# Designing a minibinder against a Lentzea PH domain protein

A tryptophan on a short helix stands out at this site on a bacterial Pleckstrin homology domain-containing protein from Lentzea. An isoleucine and a phenylalanine follow it, forming a hydrophobic patch beside a β-strand with backbone available for pairing. The structures and binding effects described here are all computed, with none measured in the lab.

Target sequence: MAKTEVHDGRLVVEFTAWERIFTWRRRLEVPLEAIKAVRREPHPFLTPHGVRIAGAEVAGVGKAGIWRGRRGRQLVAVRSGRTAVWVVTEGYGEVLVTAPDDVIAALEAVT

Starting minibinder, 66 residues: LLIKFFFYIDDDDNNNRGFFYYYYDASGRRRRRRRGRSRRVERRAEAAAERAVRPMKEEFPDAFSQ

Predicted structure:
Amino acid sequence: MAKTEVHDGRLVVEFTAWERIFTWRRRLEVPLEAIKAVRREPHPFLTPHGVRIAGAEVAGVGKAGIWRGRRGRQLVAVRSGRTAVWVVTEGYGEVLVTAPDDVIAALEAVT
Amino acid sequence: LLIKFFFYIDDDDNNNRGFFYYYYDASGRRRRRRRGRSRRVERRAEAAAERAVRPMKEEFPDAFSQ
Repeated sequence: MAKTEVHDGRLVVEFTAWERIFTWRRRLEVPLEAIKAVRREPHPFLTPHGVRIAGAEVAGVGKAGIWRGRRGRQLVAVRSGRTAVWVVTEGYGEVLVTAPDDVIAALEAVT
Repeated sequence: LLIKFFFYIDDDDNNNRGFFYYYYDASGRRRRRRRGRSRRVERRAEAAAERAVRPMKEEFPDAFSQ
């Protein structure tokens, strides 16, 4: 599962080995000041994401990759049955990642 | 468990966009559900899927076992 934390004024997501293939990066760093909206997503696996660009999905388990929606790129790394956070940013696209509750709460606090 | 891979790659500016899946059934056998319009896109997608199988087996061993 991707590792998500808030560190040194940034949202940091480190992708797993297979997730990196489909997200086209090892890691994502977003300055907290670039975050425009944060929403807790308890059922992220079923959430629509727009046009699929590249990715992988293990049915009922998890998915990761890149989607394109109305507001541009969406970077996705989620697991079924775990809460994710949906983050809207300026300059870094949208991010939908499974994260610990304390990380989600920290992100909610900056908006 | 069913595993799906998908790629939608703009091969040129227009008209060469494609969309396809590969997937694996519960036995781990690769199956192709849909093809892109470009052989180059298809080859890139196959390479990515092949690279993904081993680390996915490590994270989801039950998905690949019978």

The binder's first strand pairs with the target, with backbone hydrogen bonds from L2, K4, F6 and Y8 to target A59, E57, G55 and I53, respectively. Binder F5, F7 and A52 gather around target F22, while binder P55, M56 and F60 lie against the tryptophan, W18. Binder E59 hydrogen-bonds to that tryptophan and forms a salt bridge with target R79.

Each round mutates the current lead, the best design so far, and is compared with it.

## Round 1: A52E+P55I

The A52E+P55I variant is predicted to bind far worse. In the starting binder's helix, A52 rests on target F22 and P55 on target A17 and W18. The variant has no reliable bound model. A carboxylate beside a hydrophobic patch is a plausible liability, but the two mutations cannot be separated here. The starting design remains the current lead.

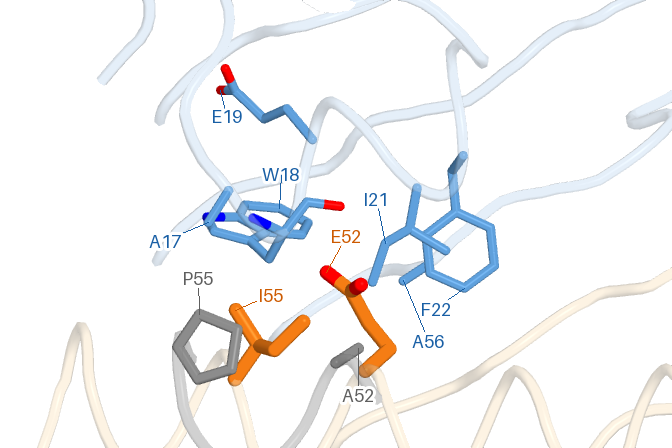
A52E+P55I near target A17, W18, I21 and F22, with old side chains in gray, new ones in orange and target residues in blue. Here and below, any dashes link polar atoms that lie close in one sampled model; the description keeps to bonds found in a majority of the models.

## Round 2: F5Y

With F5Y, predicted affinity stays about the same. The phenylalanine on the first strand touches target F22 and A56, whereas tyrosine keeps only A56. Binder Y21 also loses its hydrogen bond and packing with target R52. These losses carry no evident cost, and the mutation is not kept.

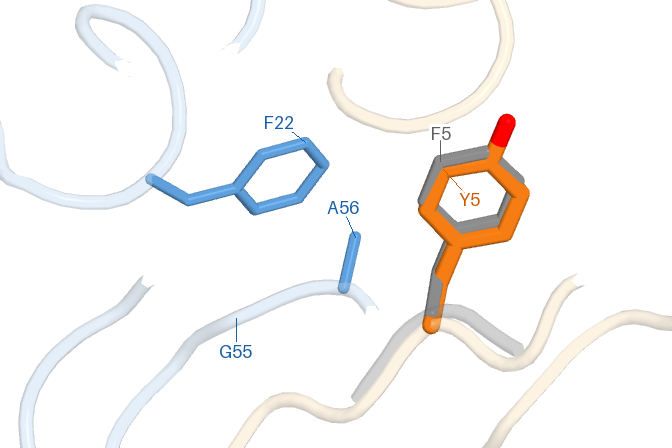
F5Y beside target F22, G55 and A56.

## Round 3: F6L+A52W

F6L+A52W is predicted to weaken binding greatly. Binder F6 originally spreads over target R52, A54, G55, A56 and W67, and binder A52 sits against target F22. The variant cannot be placed with confidence. Tryptophan may overfill the alanine's space, leucine may cover the strand less well than a ring, or both. Neither is carried forward.

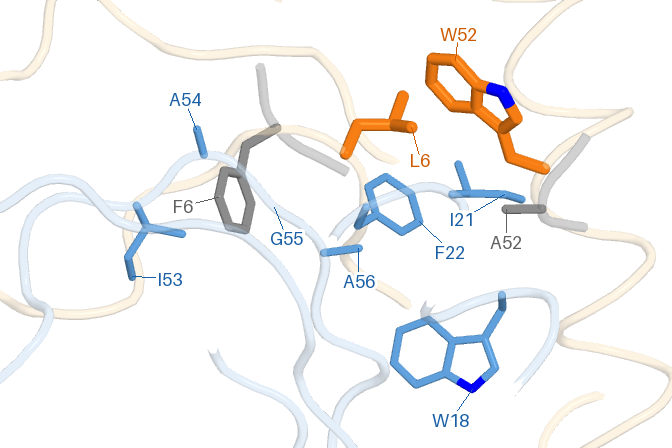
F6L+A52W with target W18, I21, F22 and the strand from I53 to A56.

## Round 4: F5M

Predicted affinity rises with F5M. Methionine keeps the contact with target F22 and gives up the one with target A56, while binder L2 gains packing against target V58. A flexible hydrophobic chain may let the strand settle more comfortably than either aromatic ring does. The F5M design becomes the current lead.

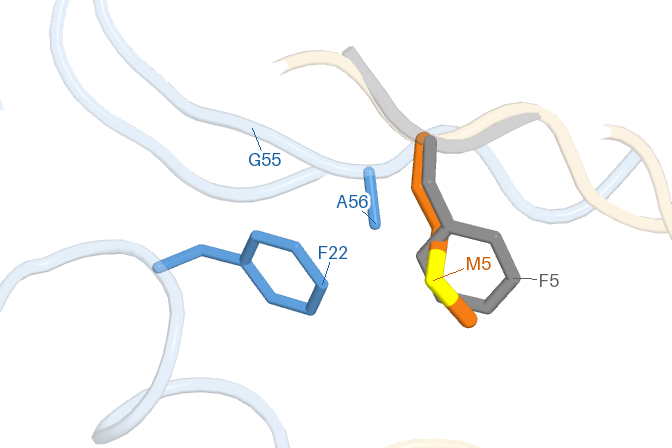
F5M next to target F22, G55 and A56.

## Round 5: K4R+E59L

The modelled interface deteriorates sharply with K4R+E59L. In the current lead, K4 pairs with target E57 through its backbone, which arginine could also do. Binder E59 hydrogen-bonds to target T16, W18 and the M1 backbone, and forms the salt bridge with target R79. Leucine cannot replace that polar chemistry, making it the likelier cause, though the variant gives no dependable structure to check. Both mutations are dropped.

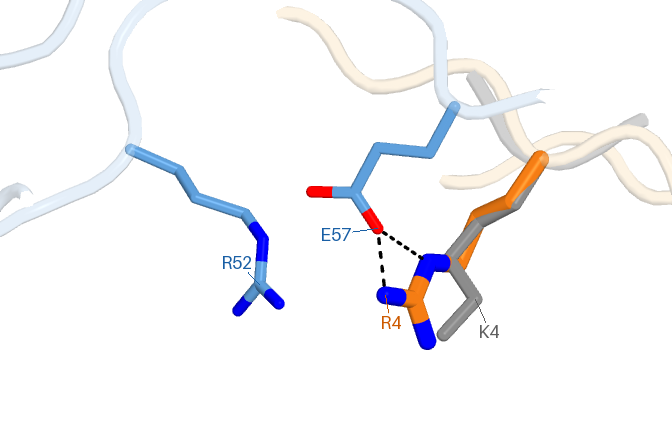
K4R with target R52 and E57.

## Round 6: E46K

E46K lowers predicted affinity. Neither glutamate nor lysine at this helix position makes a persistent contact with the target, so the contacts do not explain the result. Reversing the charge might affect the binder's own helix or its overall electrostatics. The current lead keeps E46.

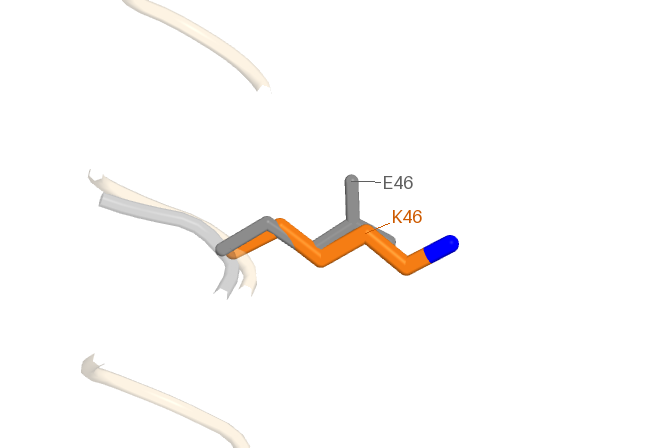
E46K on the binder, with no target residue close enough to be drawn.

## Round 7: M56R

With M56R, the binder is predicted to bind far worse. Methionine reaches from the helix to target W18 and V58, while the arginine variant has no trustworthy placement. Burying a charge between those nonpolar side chains would probably be costly. M56 stays.

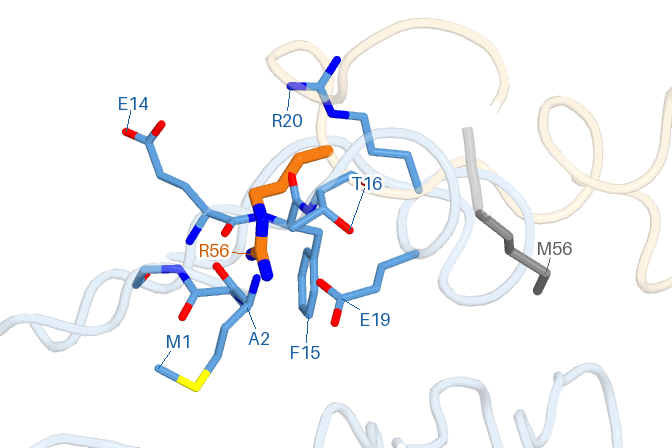
M56R, laid onto the earlier design's pose, with target residues including M1, E14, T16 and E19.

## Round 8: K4N

K4N leaves predicted binding essentially unchanged. Asparagine retains the backbone hydrogen bond to target E57, which suggests that this position contributes mainly through its main chain. Binder F6 loses packing with target A54, G55 and W67 without an apparent penalty. The current lead retains K4.

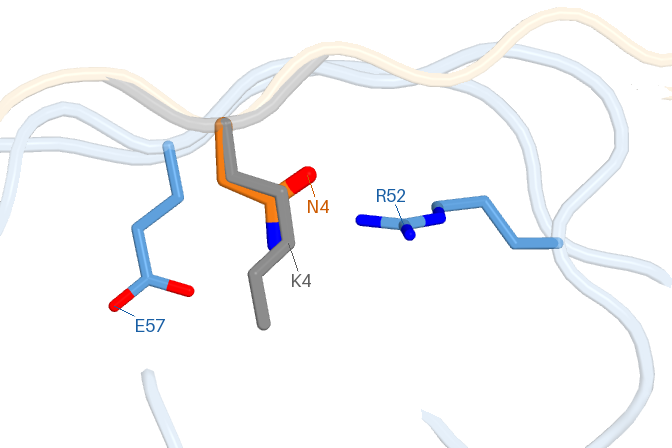
K4N alongside target R52 and E57.

## Round 9: Y8D

Predicted affinity falls steeply with Y8D. Like tyrosine, aspartate touches target I53 and forms a backbone hydrogen bond with it. The differences lie elsewhere: binder L2 and M56 lose contact with target V58, binder I3 gains it, and binder E59 no longer packs against target T16. Aspartate is a poor strand former and an unlikely partner for isoleucine, so it may unsettle the whole paired strand. The mutation is discarded.

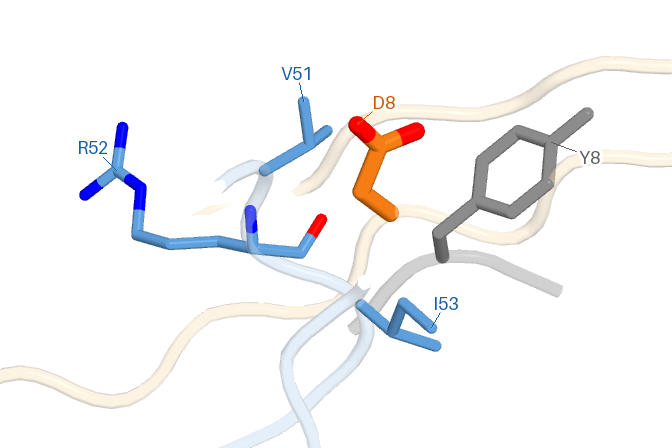
Y8D near target V51, R52 and I53.

## Round 10: F7M+P55H

F7M+P55H is predicted to strengthen binding. Binder position 7 still touches target F22, and position 55 still touches target A17 and W18, so the contacts alone do not account for the gain. Methionine may fit the patch more easily, and replacing proline may regularize the helix, but neither mutation can be credited alone. Both join F5M in the current lead.

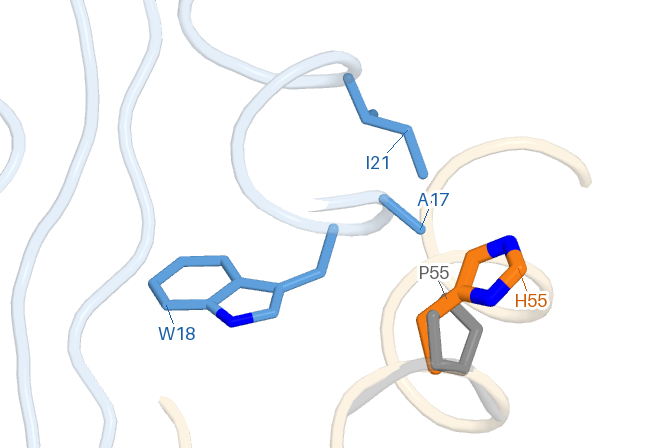
P55H beside target A17, W18 and I21.

## Round 11: I3V+M7R

Predicted affinity decreases with I3V+M7R. Binder I3 only grazes target E57, whereas valine packs against target V58. At position 7, arginine gives up methionine's contact with target F22 and merely brushes target I53 and A54. Binder F19 gains contact with target R52. Losing hydrophobic cover on F22 may outweigh the additions, although the mutations are not tested apart. The current lead stands.

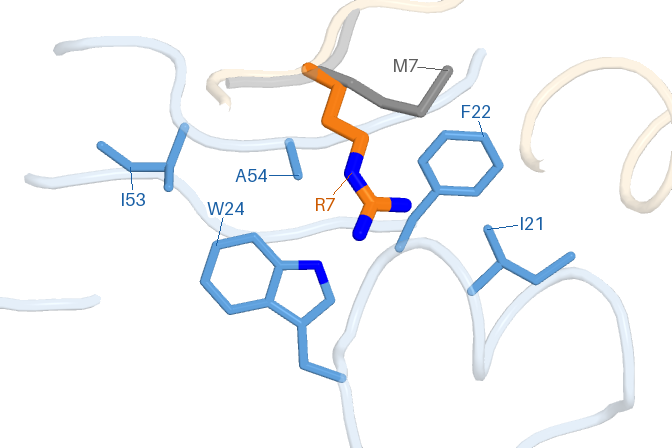
M7R with target I21, F22, W24, I53 and A54.

## Round 12: A52Y+E59V

The A52Y+E59V design is predicted to bind much worse. Tyrosine adds bulk where alanine meets target F22, and valine removes the carboxylate that engages target M1, T16, W18 and R79. No convincing complex emerges, and either change could be responsible. Both are set aside.

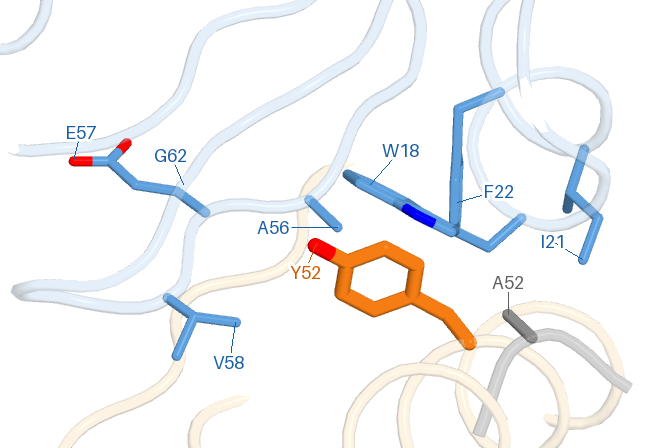
A52Y among target W18, I21, F22, A56 and V58.

## Round 13: L2F+Y21D

With L2F+Y21D, the modelled interface deteriorates. Phenylalanine keeps the backbone bond to target A59 but loses leucine's packing against target V58. On the binder's second strand, Y21 lightly touches target R52, and aspartate makes no lasting contact despite its complementary charge. New contacts from binder M7 to target I21 and A54 apparently do not compensate. The pair is not kept.

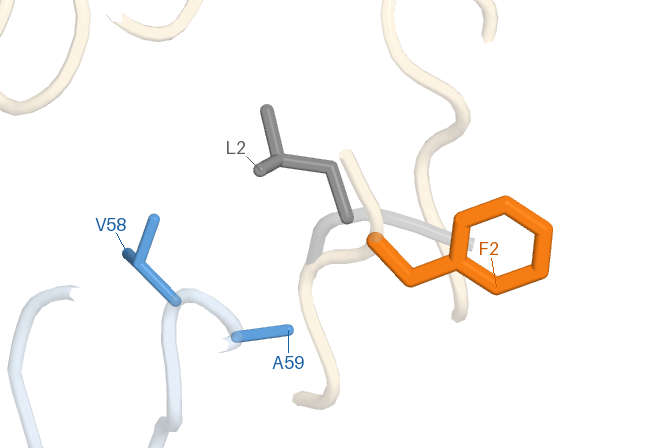
L2F next to target V58 and A59.

## Round 14: M56V

M56V is predicted to weaken binding. Valine touches target W18 and V58 just as methionine does, so no lost partner explains the result. Its short, branched side chain may fill the space less well, and it is less favorable in a helix. Together with M56R, this suggests a need for both reach and nonpolar character. The current lead keeps methionine.

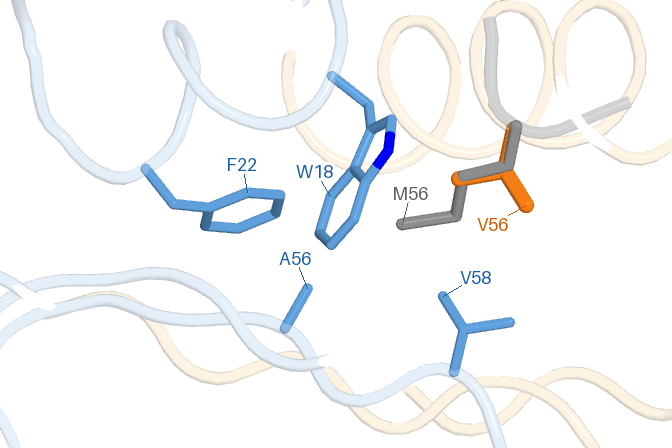
M56V with target W18, F22, A56 and V58.

## Round 15: H55W

Predicted affinity holds roughly steady with H55W. Tryptophan preserves histidine's contacts with target A17 and W18 and also reaches target I21. The added surface brings no clear benefit, so H55 remains.

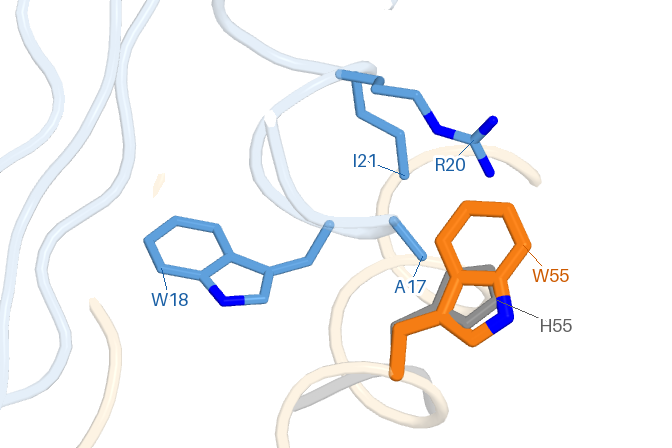
H55W near target A17, W18, R20 and I21.

## Round 16: H55A

The H55A variant is predicted to bind about as well as the current lead. Even alanine maintains contact with target A17 and W18. Since alanine, histidine and tryptophan fare alike, side-chain size seems to matter little here. The current lead is unchanged.

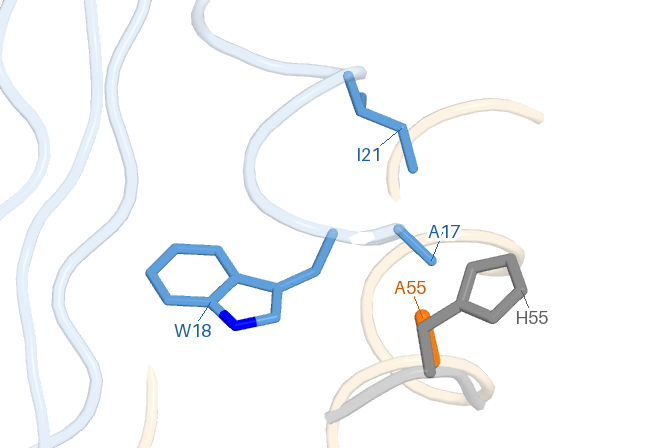
H55A beside target A17, W18 and I21.

## Round 17: F6D+R51W

Predicted affinity falls with F6D+R51W. Aspartate trades phenylalanine's packing against target R52 and I53 for a salt bridge with R52, keeping the backbone bond to target G55. In the helix, R51 only skims target I21, while tryptophan lies against both A17 and I21.

Elsewhere, binder M5 gains contact with target A56, but binder Y8 loses its backbone bond to target I53, and binder H55 loses contact with target W18. Fraying of the paired strand may outweigh the new interactions, though neither mutation is isolated. Neither is adopted.

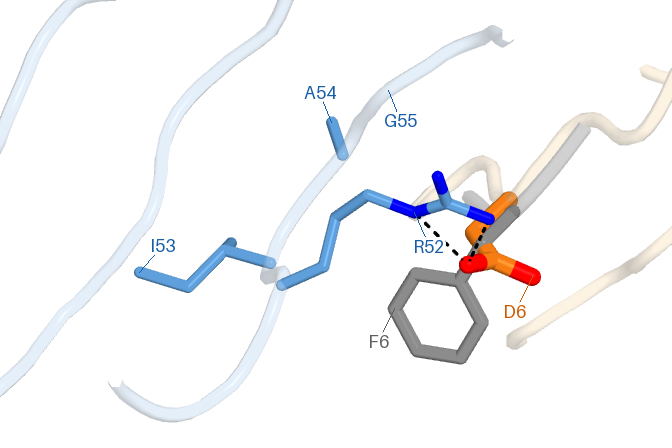
F6D alongside target R52, I53, A54 and G55.

## Round 18: A63L

The modelled interface improves with A63L. In the loop after the binder's helix, alanine scarcely reaches target V61, whereas leucine packs against it. Binder F19 also gains contact with target R52. The longer nonpolar side chain probably extends the hydrophobic interface beside binder F60. A63L is carried forward.

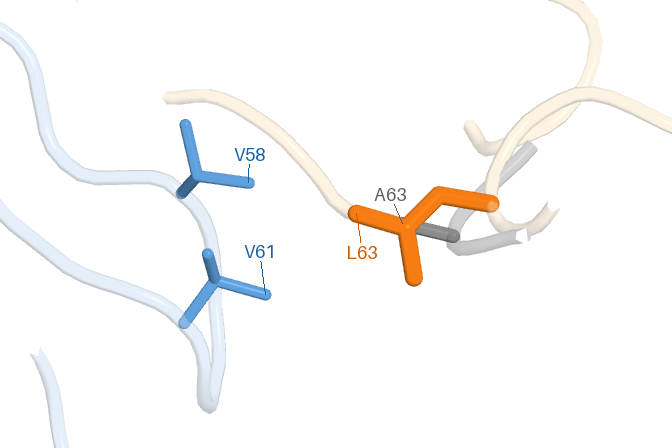
A63L with target V58 and V61.

## The design with F5M+F7M+P55H+A63L

The best design overall carries F5M+F7M+P55H+A63L. It is predicted to bind far better than the starting design, and its interface is modelled with confidence.

Final sequence: LLIKMFMYIDDDDNNNRGFFYYYYDASGRRRRRRRGRSRRVERRAEAAAERAVRHMKEEFPDLFSQ

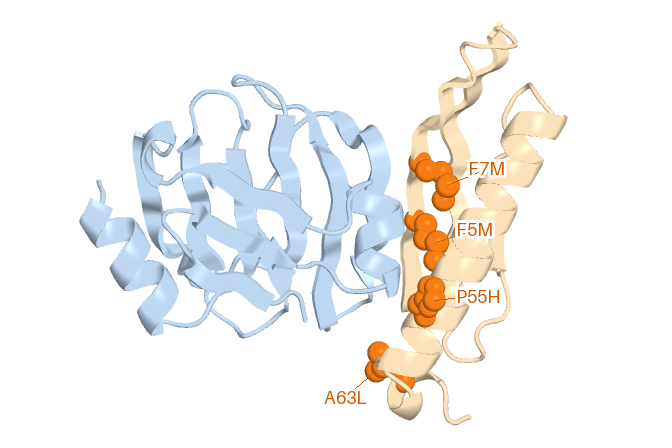
The whole complex, with the target in pale blue, the binder in pale orange and the F5M+F7M+P55H+A63L side chains as orange spheres.

## What this target wants from a binder

The predictions favor a strand that pairs with the target's I53 to A59 segment through the backbone of binder positions 2, 4, 6 and 8. Leucine at 2 adds packing against target V58, and position 4 accepts lysine or asparagine. The best design keeps aromatic residues at 6 and 8, along with F19 and Y21 beside target R52. Aspartate is strongly disfavored at 8 and suspect at 6, even when it forms a salt bridge.

Around target F22, the favored arrangement is flexible, nonpolar methionine at binder positions 5 and 7, with a small alanine at 52. Only the benefit at 5 is shown in isolation. Arginine at 7 and bulky or charged residues at 52 look best avoided, although each appears only alongside another mutation.

Around target W18, the predictions favor methionine at binder position 56 over valine and especially arginine. Binder F60 adds aromatic packing, and E59 links the tryptophan with target M1 and R79. Both double mutants that make position 59 hydrophobic are predicted to bind far worse. Position 55 tolerates small or large side chains, while leucine at 63 suits target V61 better than alanine does. Away from the interface, the predictions favor glutamate over lysine at binder position 46.